The target is an Imm42 family immunity protein from Psychrobacter.

Target sequence: MQYTMNEDKTFGFQWDVDSRSNGFIYGIVQIIIGDKIYPTSLPSENHYTLTTIFGNLKSSFDEKLYCGEYNNQDFGEKKFDIEKYNNSQLDNVLYIGTSYMGSGVSESFDLDSLLLCMGYSDNIERLFYSFDYGESFSEIRYPKGTVESVIRALPTYKDLESFII
Starting binder sequence: MIEKIIEYIEDLKEYIENNEKLEEKHKRFLIFTLNAFKNIFEYIDKKIKETGSRLGLLAVAKRQFGNFLEELKGFDALREFFERR

Modelled complex:
Amino acid sequence: MQYTMNEDKTFGFQWDVDSRSNGFIYGIVQIIIGDKIYPTSLPSENHYTLTTIFGNLKSSFDEKLYCGEYNNQDFGEKKFDIEKYNNSQLDNVLYIGTSYMGSGVSESFDLDSLLLCMGYSDNIERLFYSFDYGESFSEIRYPKGTVESVIRALPTYKDLESFII
Amino acid sequence: MIEKIIEYIEDLKEYIENNEKLEEKHKRFLIFTLNAFKNIFEYIDKKIKETGSRLGLLAVAKRQFGNFLEELKGFDALREFFERR
């Protein structure tokens, strides 16, 4: 089991490589948010496509995707309102990747219930997360740079390749 | 170019909203994700108008959106949409 975590272990990922097929690398992955772990149990037969999941997460923090200097624009202390978000009425909220953790062995969305969004409030990263397909969102707050630095530290394809037996 | 991408997103959202084969939880998830991409492309369009070309940023956003669309092609309920385009 490998770990990509912030210093106090309140945000990050635990993962392990299983196999490679057709250029994709498969394994298990769970996100840790505060004292919560998602998914809470891993399917015995369905493995996640780590190369896709990590690639999508890391692309969310590409400065070119964020338009560089404008990534620091403040969401502030506004309420994360799902209805306003869906109607393009919430500014300065970052969508973090495709937040689903689908299996490359399964072509179903049955395991894809995770959604992640983020906003800045001064030196705070406000992480908004859903474990229920966006039915409800929770919030946790981190020092600025916490979520970003952990996601940027996720393994590359070449890093994952080194774990293939 | 961005206007056509946003029109494509809206067409796909309408198809999903009206799709009787999809469970409501999957519709909600897909619509949220499509709105996220719409917000990203609208932001990029705004920045291009304010500061000039952002071709690098647009290329990254298009790649991420393309990866998402490729995953959607695995859904039987959505195959007719993609086969017509």

Every structure and every outcome below is a structure prediction model's opinion of the interface; nothing here was measured in a lab.

The first step makes two swaps in the binder, F32I and L72R. The predicted effect is strongly negative, so the starting design stays the best design so far. Phe32 is on the binder's second helix, with its ring set among the target's Phe80, Ile82, Tyr85, Tyr95, Leu115, Cys117 and Phe137, a largely greasy and aromatic pocket. Leu72, on the third helix, has no steady contact with the target. With both changed, the model can no longer place the binder with confidence. Isoleucine is greasy too, but it is smaller and has no ring, so it probably fills that pocket less well. The new arginine may also contribute, and this step can't separate the two.

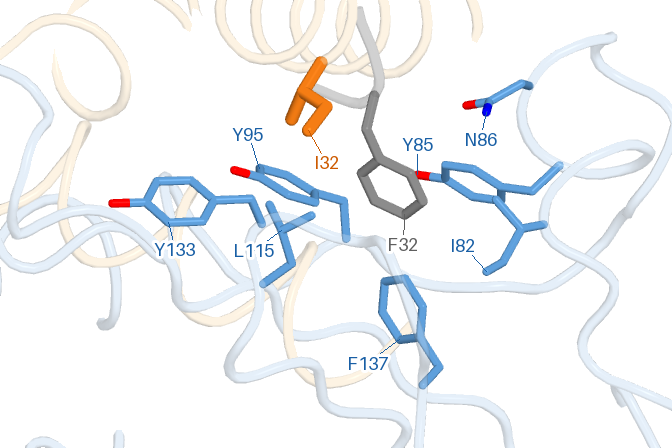
Close-up of F32I laid onto the earlier design's pose, with the old side chain in gray, the new one in orange and target residues including Ile82, Tyr85, Leu115 and Phe137 in blue. In every panel, a dashed line is a polar contact in that particular model; only those that persist from model to model count as bonds in the text.

The second step pairs K47I with Q64E, again on the starting design. The predicted effect is strongly negative, and neither swap is kept. Lys47, on helix 2, has no steady partner on the target. Gln64, on helix 3, does: its side chain hydrogen-bonds to the backbone of the target's Asn56 and rests against Ser59. After the swaps, the predicted placement is no longer trustworthy. Glutamate is about the size of glutamine but carries a negative charge, which may suit this polar spot less well. Since Lys47 changed at the same time, the blame stays shared.

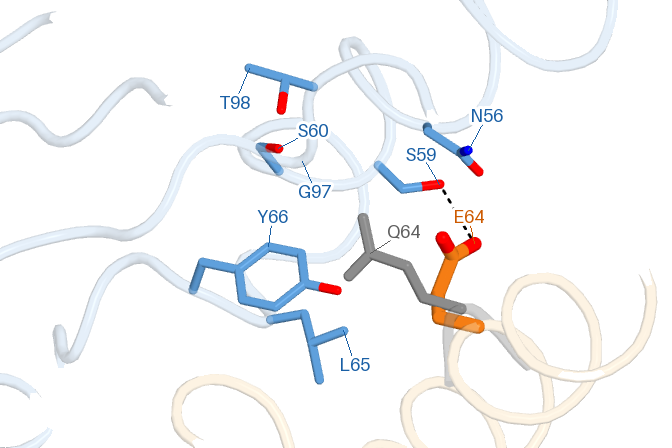
Close-up of Q64E beside the target's Asn56, Ser59, Ser60 and Leu65.

Next comes a single swap, F68D. It is also predicted to be strongly negative, and the starting design stands. Phe68 is on helix 3, where its ring only just reaches the target's Tyr100. Putting aspartate there costs the model its confident placement of the binder. A small, charged side chain is a poor stand-in for a greasy ring beside a tyrosine, which is a reasonable inference for the direction of the effect. Its size is harder to account for, because the original contact is so slight.

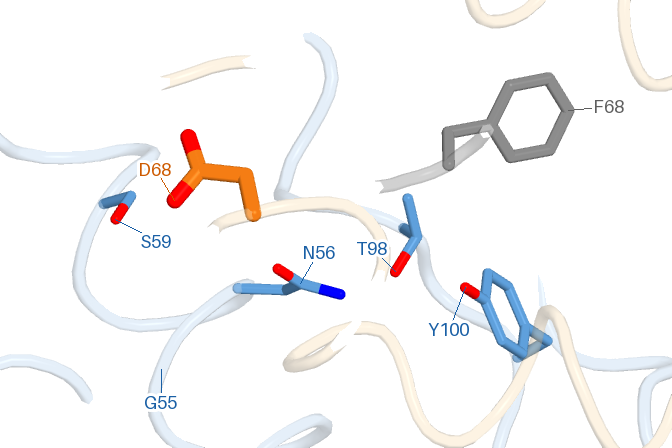
Close-up of F68D laid onto the earlier design's pose, near the target's Asn56, Ser59 and Tyr100.

The fourth step is F75W. Here the predicted effect is negative, plainly though not drastically, and the swap is dropped. Phe75 lies in a loop near the end of the binder and touches the target's Phe109, ring to ring. Tryptophan is aromatic as well, so greasy character isn't what is lost. It is bulkier, though, and may not fit the same space. No reliable pose comes out for the variant, so its new contacts can't be read.

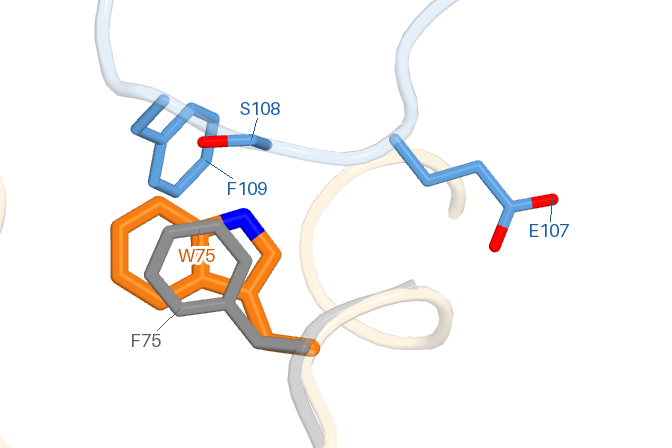
Close-up of F75W laid onto the earlier design's pose, with the target's Glu107, Ser108 and Phe109.

Two neighbors on helix 2 change in the fifth step, Y43T and I44M. The predicted effect is strongly negative and the best design so far is unchanged. Tyr43 lies against the target's Tyr70, while Ile44 makes no steady contact with the target. Threonine is much smaller and has no ring to offer Tyr70, which is the likelier source of trouble at the interface. Still, both residues changed and the variant has no dependable pose, so I44M can't be cleared.

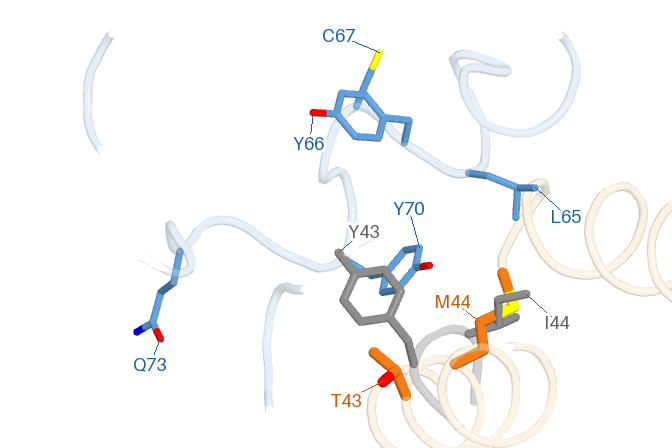
Close-up of Y43T and I44M near the target's Leu65, Cys67 and Tyr70.

N39F is the sixth step, and its predicted effect is strongly negative, so Asn39 stays. This residue is on helix 2, where it hydrogen-bonds to the target's Ser88. Phenylalanine's side chain can't hydrogen-bond in that way, and it is a good deal larger. Either the lost polarity or the added bulk could be why the model stops committing to a binding position.

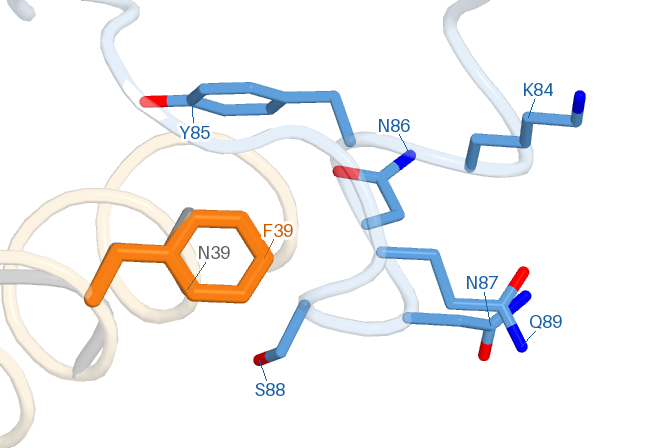
Close-up of N39F laid onto the earlier design's pose, with the target's Tyr85, Asn86 and Ser88.

The seventh step combines L57E and F75L. Together their predicted effect is strongly positive, and both swaps are carried forward in a new best design so far. Leu57, at the start of helix 3, touched the target's Lys64 and Leu65; Glu57 now lies against the target's Glu63 instead. Leu75 keeps the contact with Phe109 that Phe75 had, using a smaller greasy side chain. Elsewhere, Gln64 gains a hydrogen bond to Ser59, while Asn35 loses one to the backbone of Asn86. These contacts don't explain so large a gain. Two negative charges close together, Glu57 and Glu63, would normally be a drawback. The credit belongs to the pair, with no way to divide it.

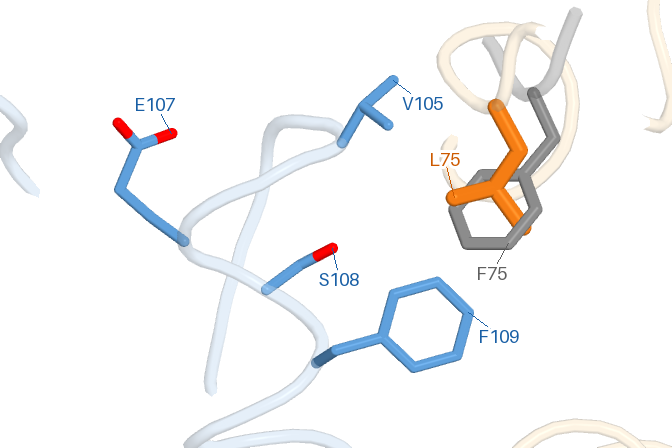
Close-up of F75L near the target's Val105, Glu107, Ser108 and Phe109.

On that improved design, the next step tries F32L. The predicted effect is strongly negative and phenylalanine is retained. Phe32 starts out against the target's Ile82, Tyr85, Leu115 and Phe137. In the variant, the whole binder shifts and Leu32 merely grazes Tyr48, a different part of the target. Other contacts go with it: Asn35 to Asn86, Asn39 to Ser88 and Tyr43 to Tyr70. Leucine is greasy but has no ring, so it seems that greasiness alone doesn't hold the binder at this site.

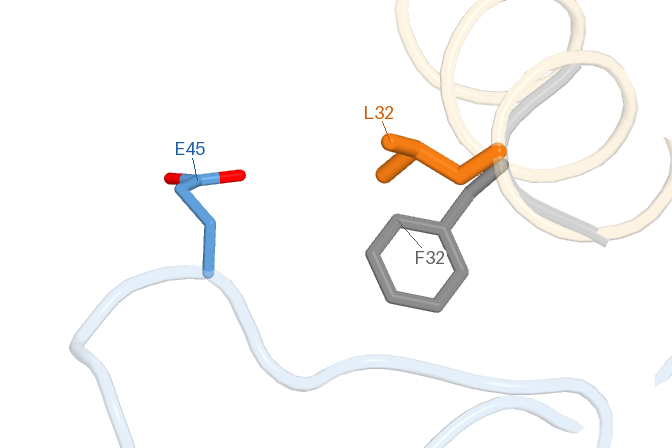
Close-up of F32L with the old binder laid onto the new pose, near the target's Glu45.

The ninth step is F29M, one helical turn before Phe32. Its predicted effect is negative, to a moderate degree, and the swap is not kept. Phe29 touches the target's Asp112, Ser113, Leu115 and Tyr133; Met29 keeps all of these except Ser113. The surrounding changes are mixed. Asn35 regains its hydrogen bond to the backbone of Asn86, but Asn67 loses one to Asn56. Methionine is flexible and has no aromatic ring, so it may be a weaker partner for Tyr133 even while staying in contact.

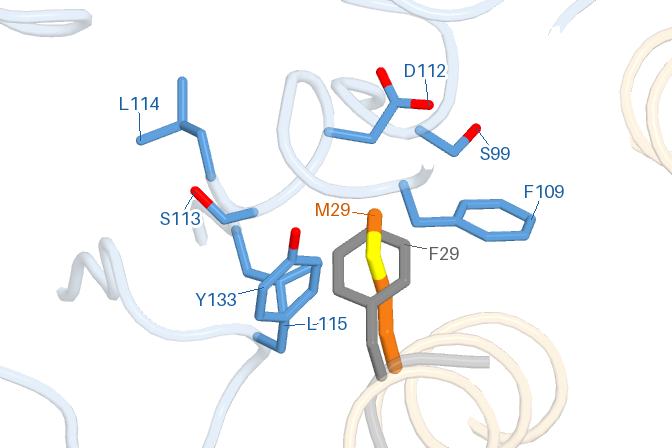
Close-up of F29M with the target's Asp112, Ser113, Leu115 and Tyr133.

In the tenth step, A36W, the predicted effect is strongly negative, and Ala36 remains. This small helix 2 residue sits close to the target's Tyr85 and Tyr95. Two aromatic neighbors might seem to invite a third, but tryptophan is far larger than alanine. The likely problem is room, since the model finds no pose it trusts once the big side chain is in place.

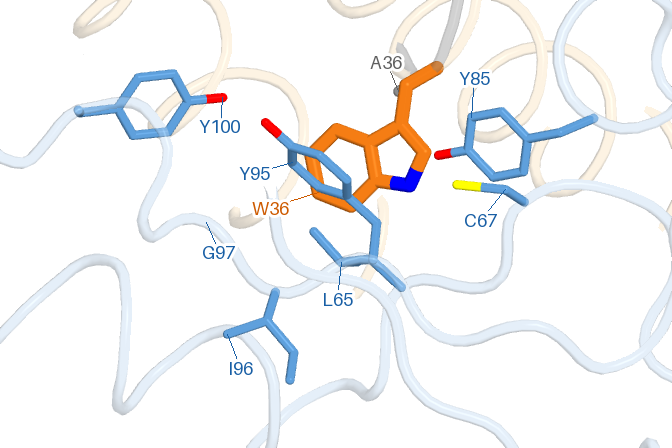
Close-up of A36W laid onto the earlier design's pose, with the target's Tyr85, Tyr95 and Tyr100.

K38R follows, and its predicted effect is positive, a clear gain that makes this the new best design so far. Lys38 is on helix 2 and has no steady contact with the target. Arg38 keeps the positive charge and, in the model, its side chain hydrogen-bonds to both the backbone of Asn86 and Ser88. The binder's His26 loses its contact with Phe109, evidently a tolerable cost. Arginine can form more hydrogen bonds than lysine, which fits the new contacts well.

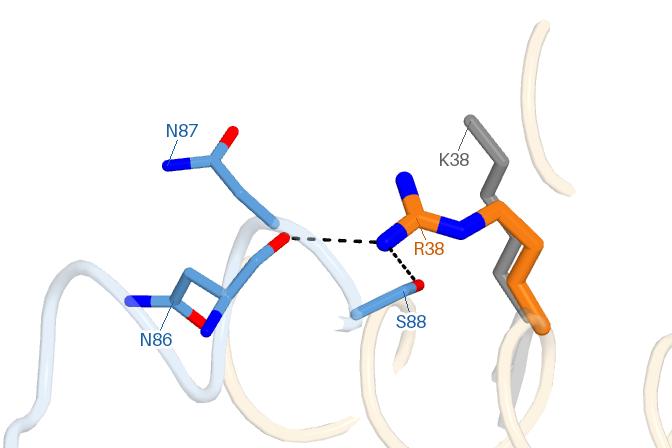
Close-up of K38R with the target's Asn86, Asn87 and Ser88.

The twelfth step puts F29M and N35F onto this design. The predicted effect is strongly negative, so neither is adopted. Phe29 now lies against the target's Tyr100, Ser113, Leu115 and Tyr133, and Asn35 both touches and hydrogen-bonds to Asn86. The variant has no reliable pose. F29M on its own was already unfavorable, before K38R was in place. N35F gives up a polar side chain facing a polar partner, which may deepen the loss, though it was never tried alone.

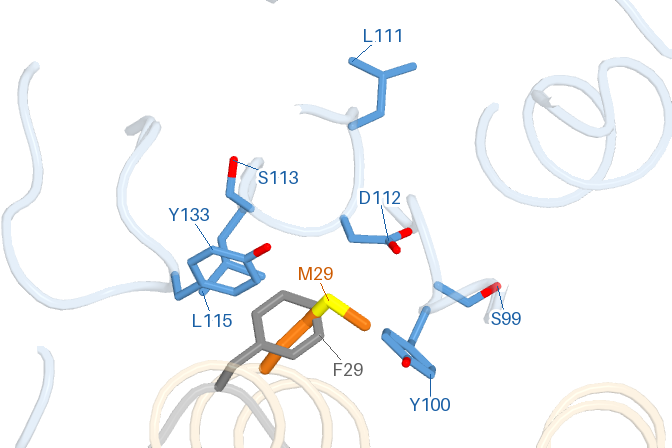
Close-up of F29M with the target's Tyr100, Ser113, Leu115 and Tyr133.

Step thirteen returns to the central pocket with F32M. The predicted effect is strongly negative, and the best design so far keeps its phenylalanine. Instead of sitting among Ile82, Tyr85, Leu115, Cys117 and Phe137, residue 32 ends up against the target's His47, in a different pose altogether. Methionine is long and greasy but not aromatic. As with isoleucine and leucine, the missing ring is the simplest shared explanation.

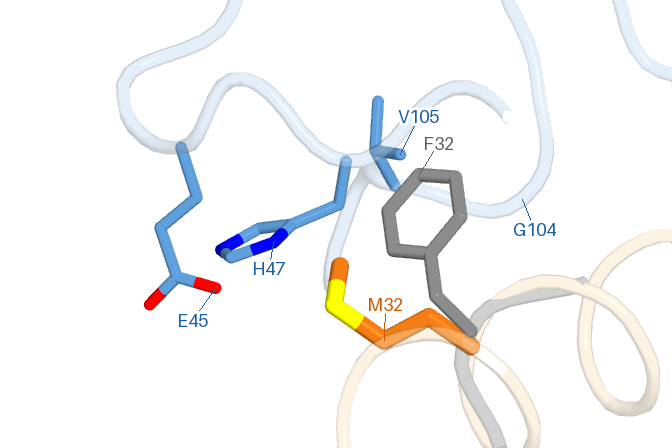
Close-up of F32M with the old binder laid onto the new pose, near the target's Glu45, His47 and Val105.

The fourteenth step joins F29V and R63N. Together they have a strongly negative predicted effect and are set aside. Val29 holds on to Tyr133 but loses Tyr100, Ser113 and Leu115, as expected of a much shorter side chain. Arg63, on helix 3, had only a marginal contact with Ser59, and Asn63 has none. Some contacts appear, including a salt bridge from the binder's Lys47 to the target's Glu69, yet they don't make up the difference. The shrunken residue 29 is the more visible loss, but the swaps weren't separated.

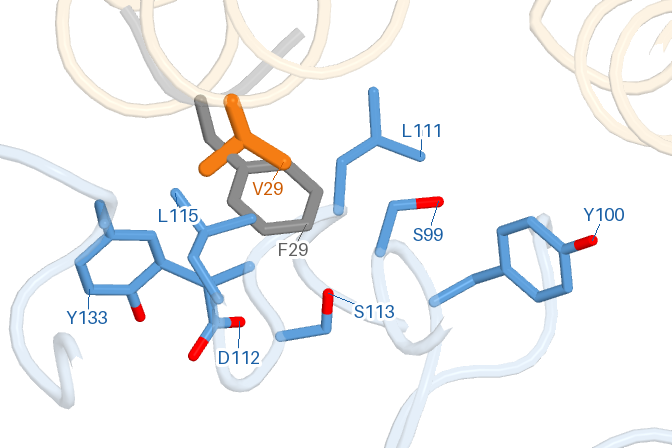
Close-up of F29V with the target's Tyr100, Ser113, Leu115 and Tyr133.

I40V and Y43V make up the fifteenth step. Their predicted effect is negative, less severely than in the previous step, and both are rejected. Ile40 touches the target's Leu65, Cys67 and Tyr95; Val40 keeps Leu65, picks up Tyr66 and loses the other two. Tyr43 lies against Glu69 and Tyr70, and Val43 reaches neither steadily. Both new side chains are smaller, so lost reach is a fair inference for the pair.

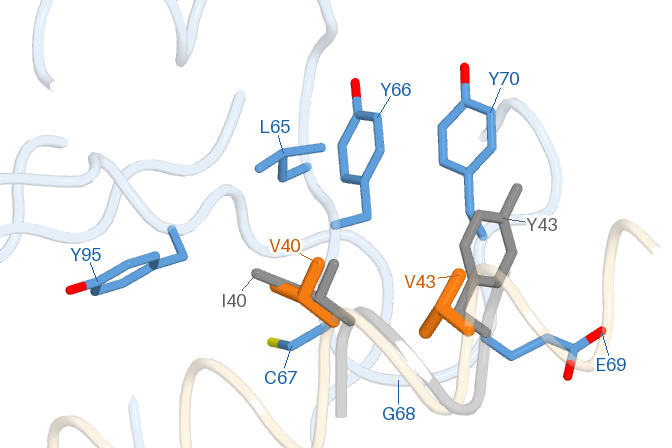
Close-up of I40V and Y43V with the target's Leu65, Cys67, Glu69, Tyr70 and Tyr95.

The sixteenth step is F68D with E71S. The predicted effect is strongly negative, and the best design so far is left as it was. Both residues are on helix 3 and both touch the target's Tyr100. With the two swapped, the model offers no confident placement. F68D was just as unwelcome alone in the starting design, so it may well account for much of this. Whether E71S adds harm is unknown.

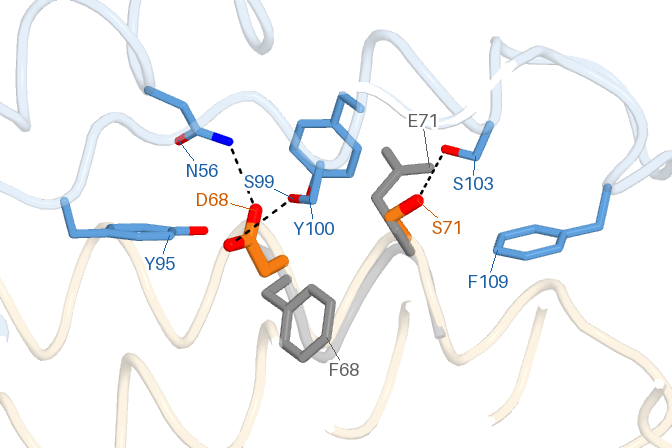
Close-up of F68D and E71S with the target's Asn56, Tyr100 and Phe109.

That was the last step. The overall best is the design carrying L57E, F75L and K38R, with a predicted interface that is confident and strongly improved over the start.

Final binder sequence: MIEKIIEYIEDLKEYIENNEKLEEKHKRFLIFTLNAFRNIFEYIDKKIKETGSRLGELAVAKRQFGNFLEELKGLDALREFFERR

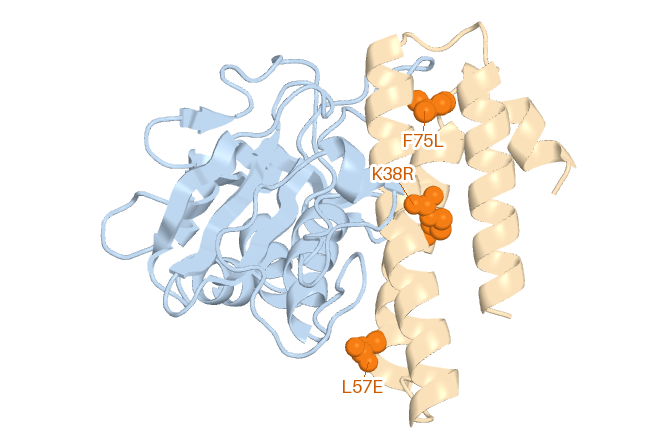
The whole final complex, with the target in pale blue, the binder in pale orange and the side chains that differ from the start as orange spheres.

So what does this target seem to want from a binder? The predictions favor a phenylalanine at position 32, in the pocket around Ile82, Tyr85, Leu115 and Phe137. Isoleucine, leucine and methionine all fail there, although isoleucine was tried only alongside another swap. Position 29 also favors phenylalanine, near Leu115 and Tyr133: methionine alone is worse, and valine fares badly in a pair.

Around Asn86 and Ser88, the predictions favor polar side chains that can hydrogen-bond. Arginine at 38 is the clearest single gain, asparagine at 39 shouldn't become phenylalanine, and asparagine at 35 looks worth keeping, though its only swap came with another. Gln64 also seems best left alone near Asn56 and Ser59, with the same caution.

Keep position 36 small, since tryptophan is strongly disfavored beside Tyr85 and Tyr95. Keep Ile40 and Tyr43 too, as the smaller replacements tried there did poorly, always in pairs. At 68, stay greasy and avoid aspartate near Tyr100. At 75, tryptophan is disfavored, while leucine belongs to a successful pair with Glu57. Treat that pair as a unit: the contacts don't show why it helps, and Glu57 near the target's Glu63 is no general argument for placing like charges together.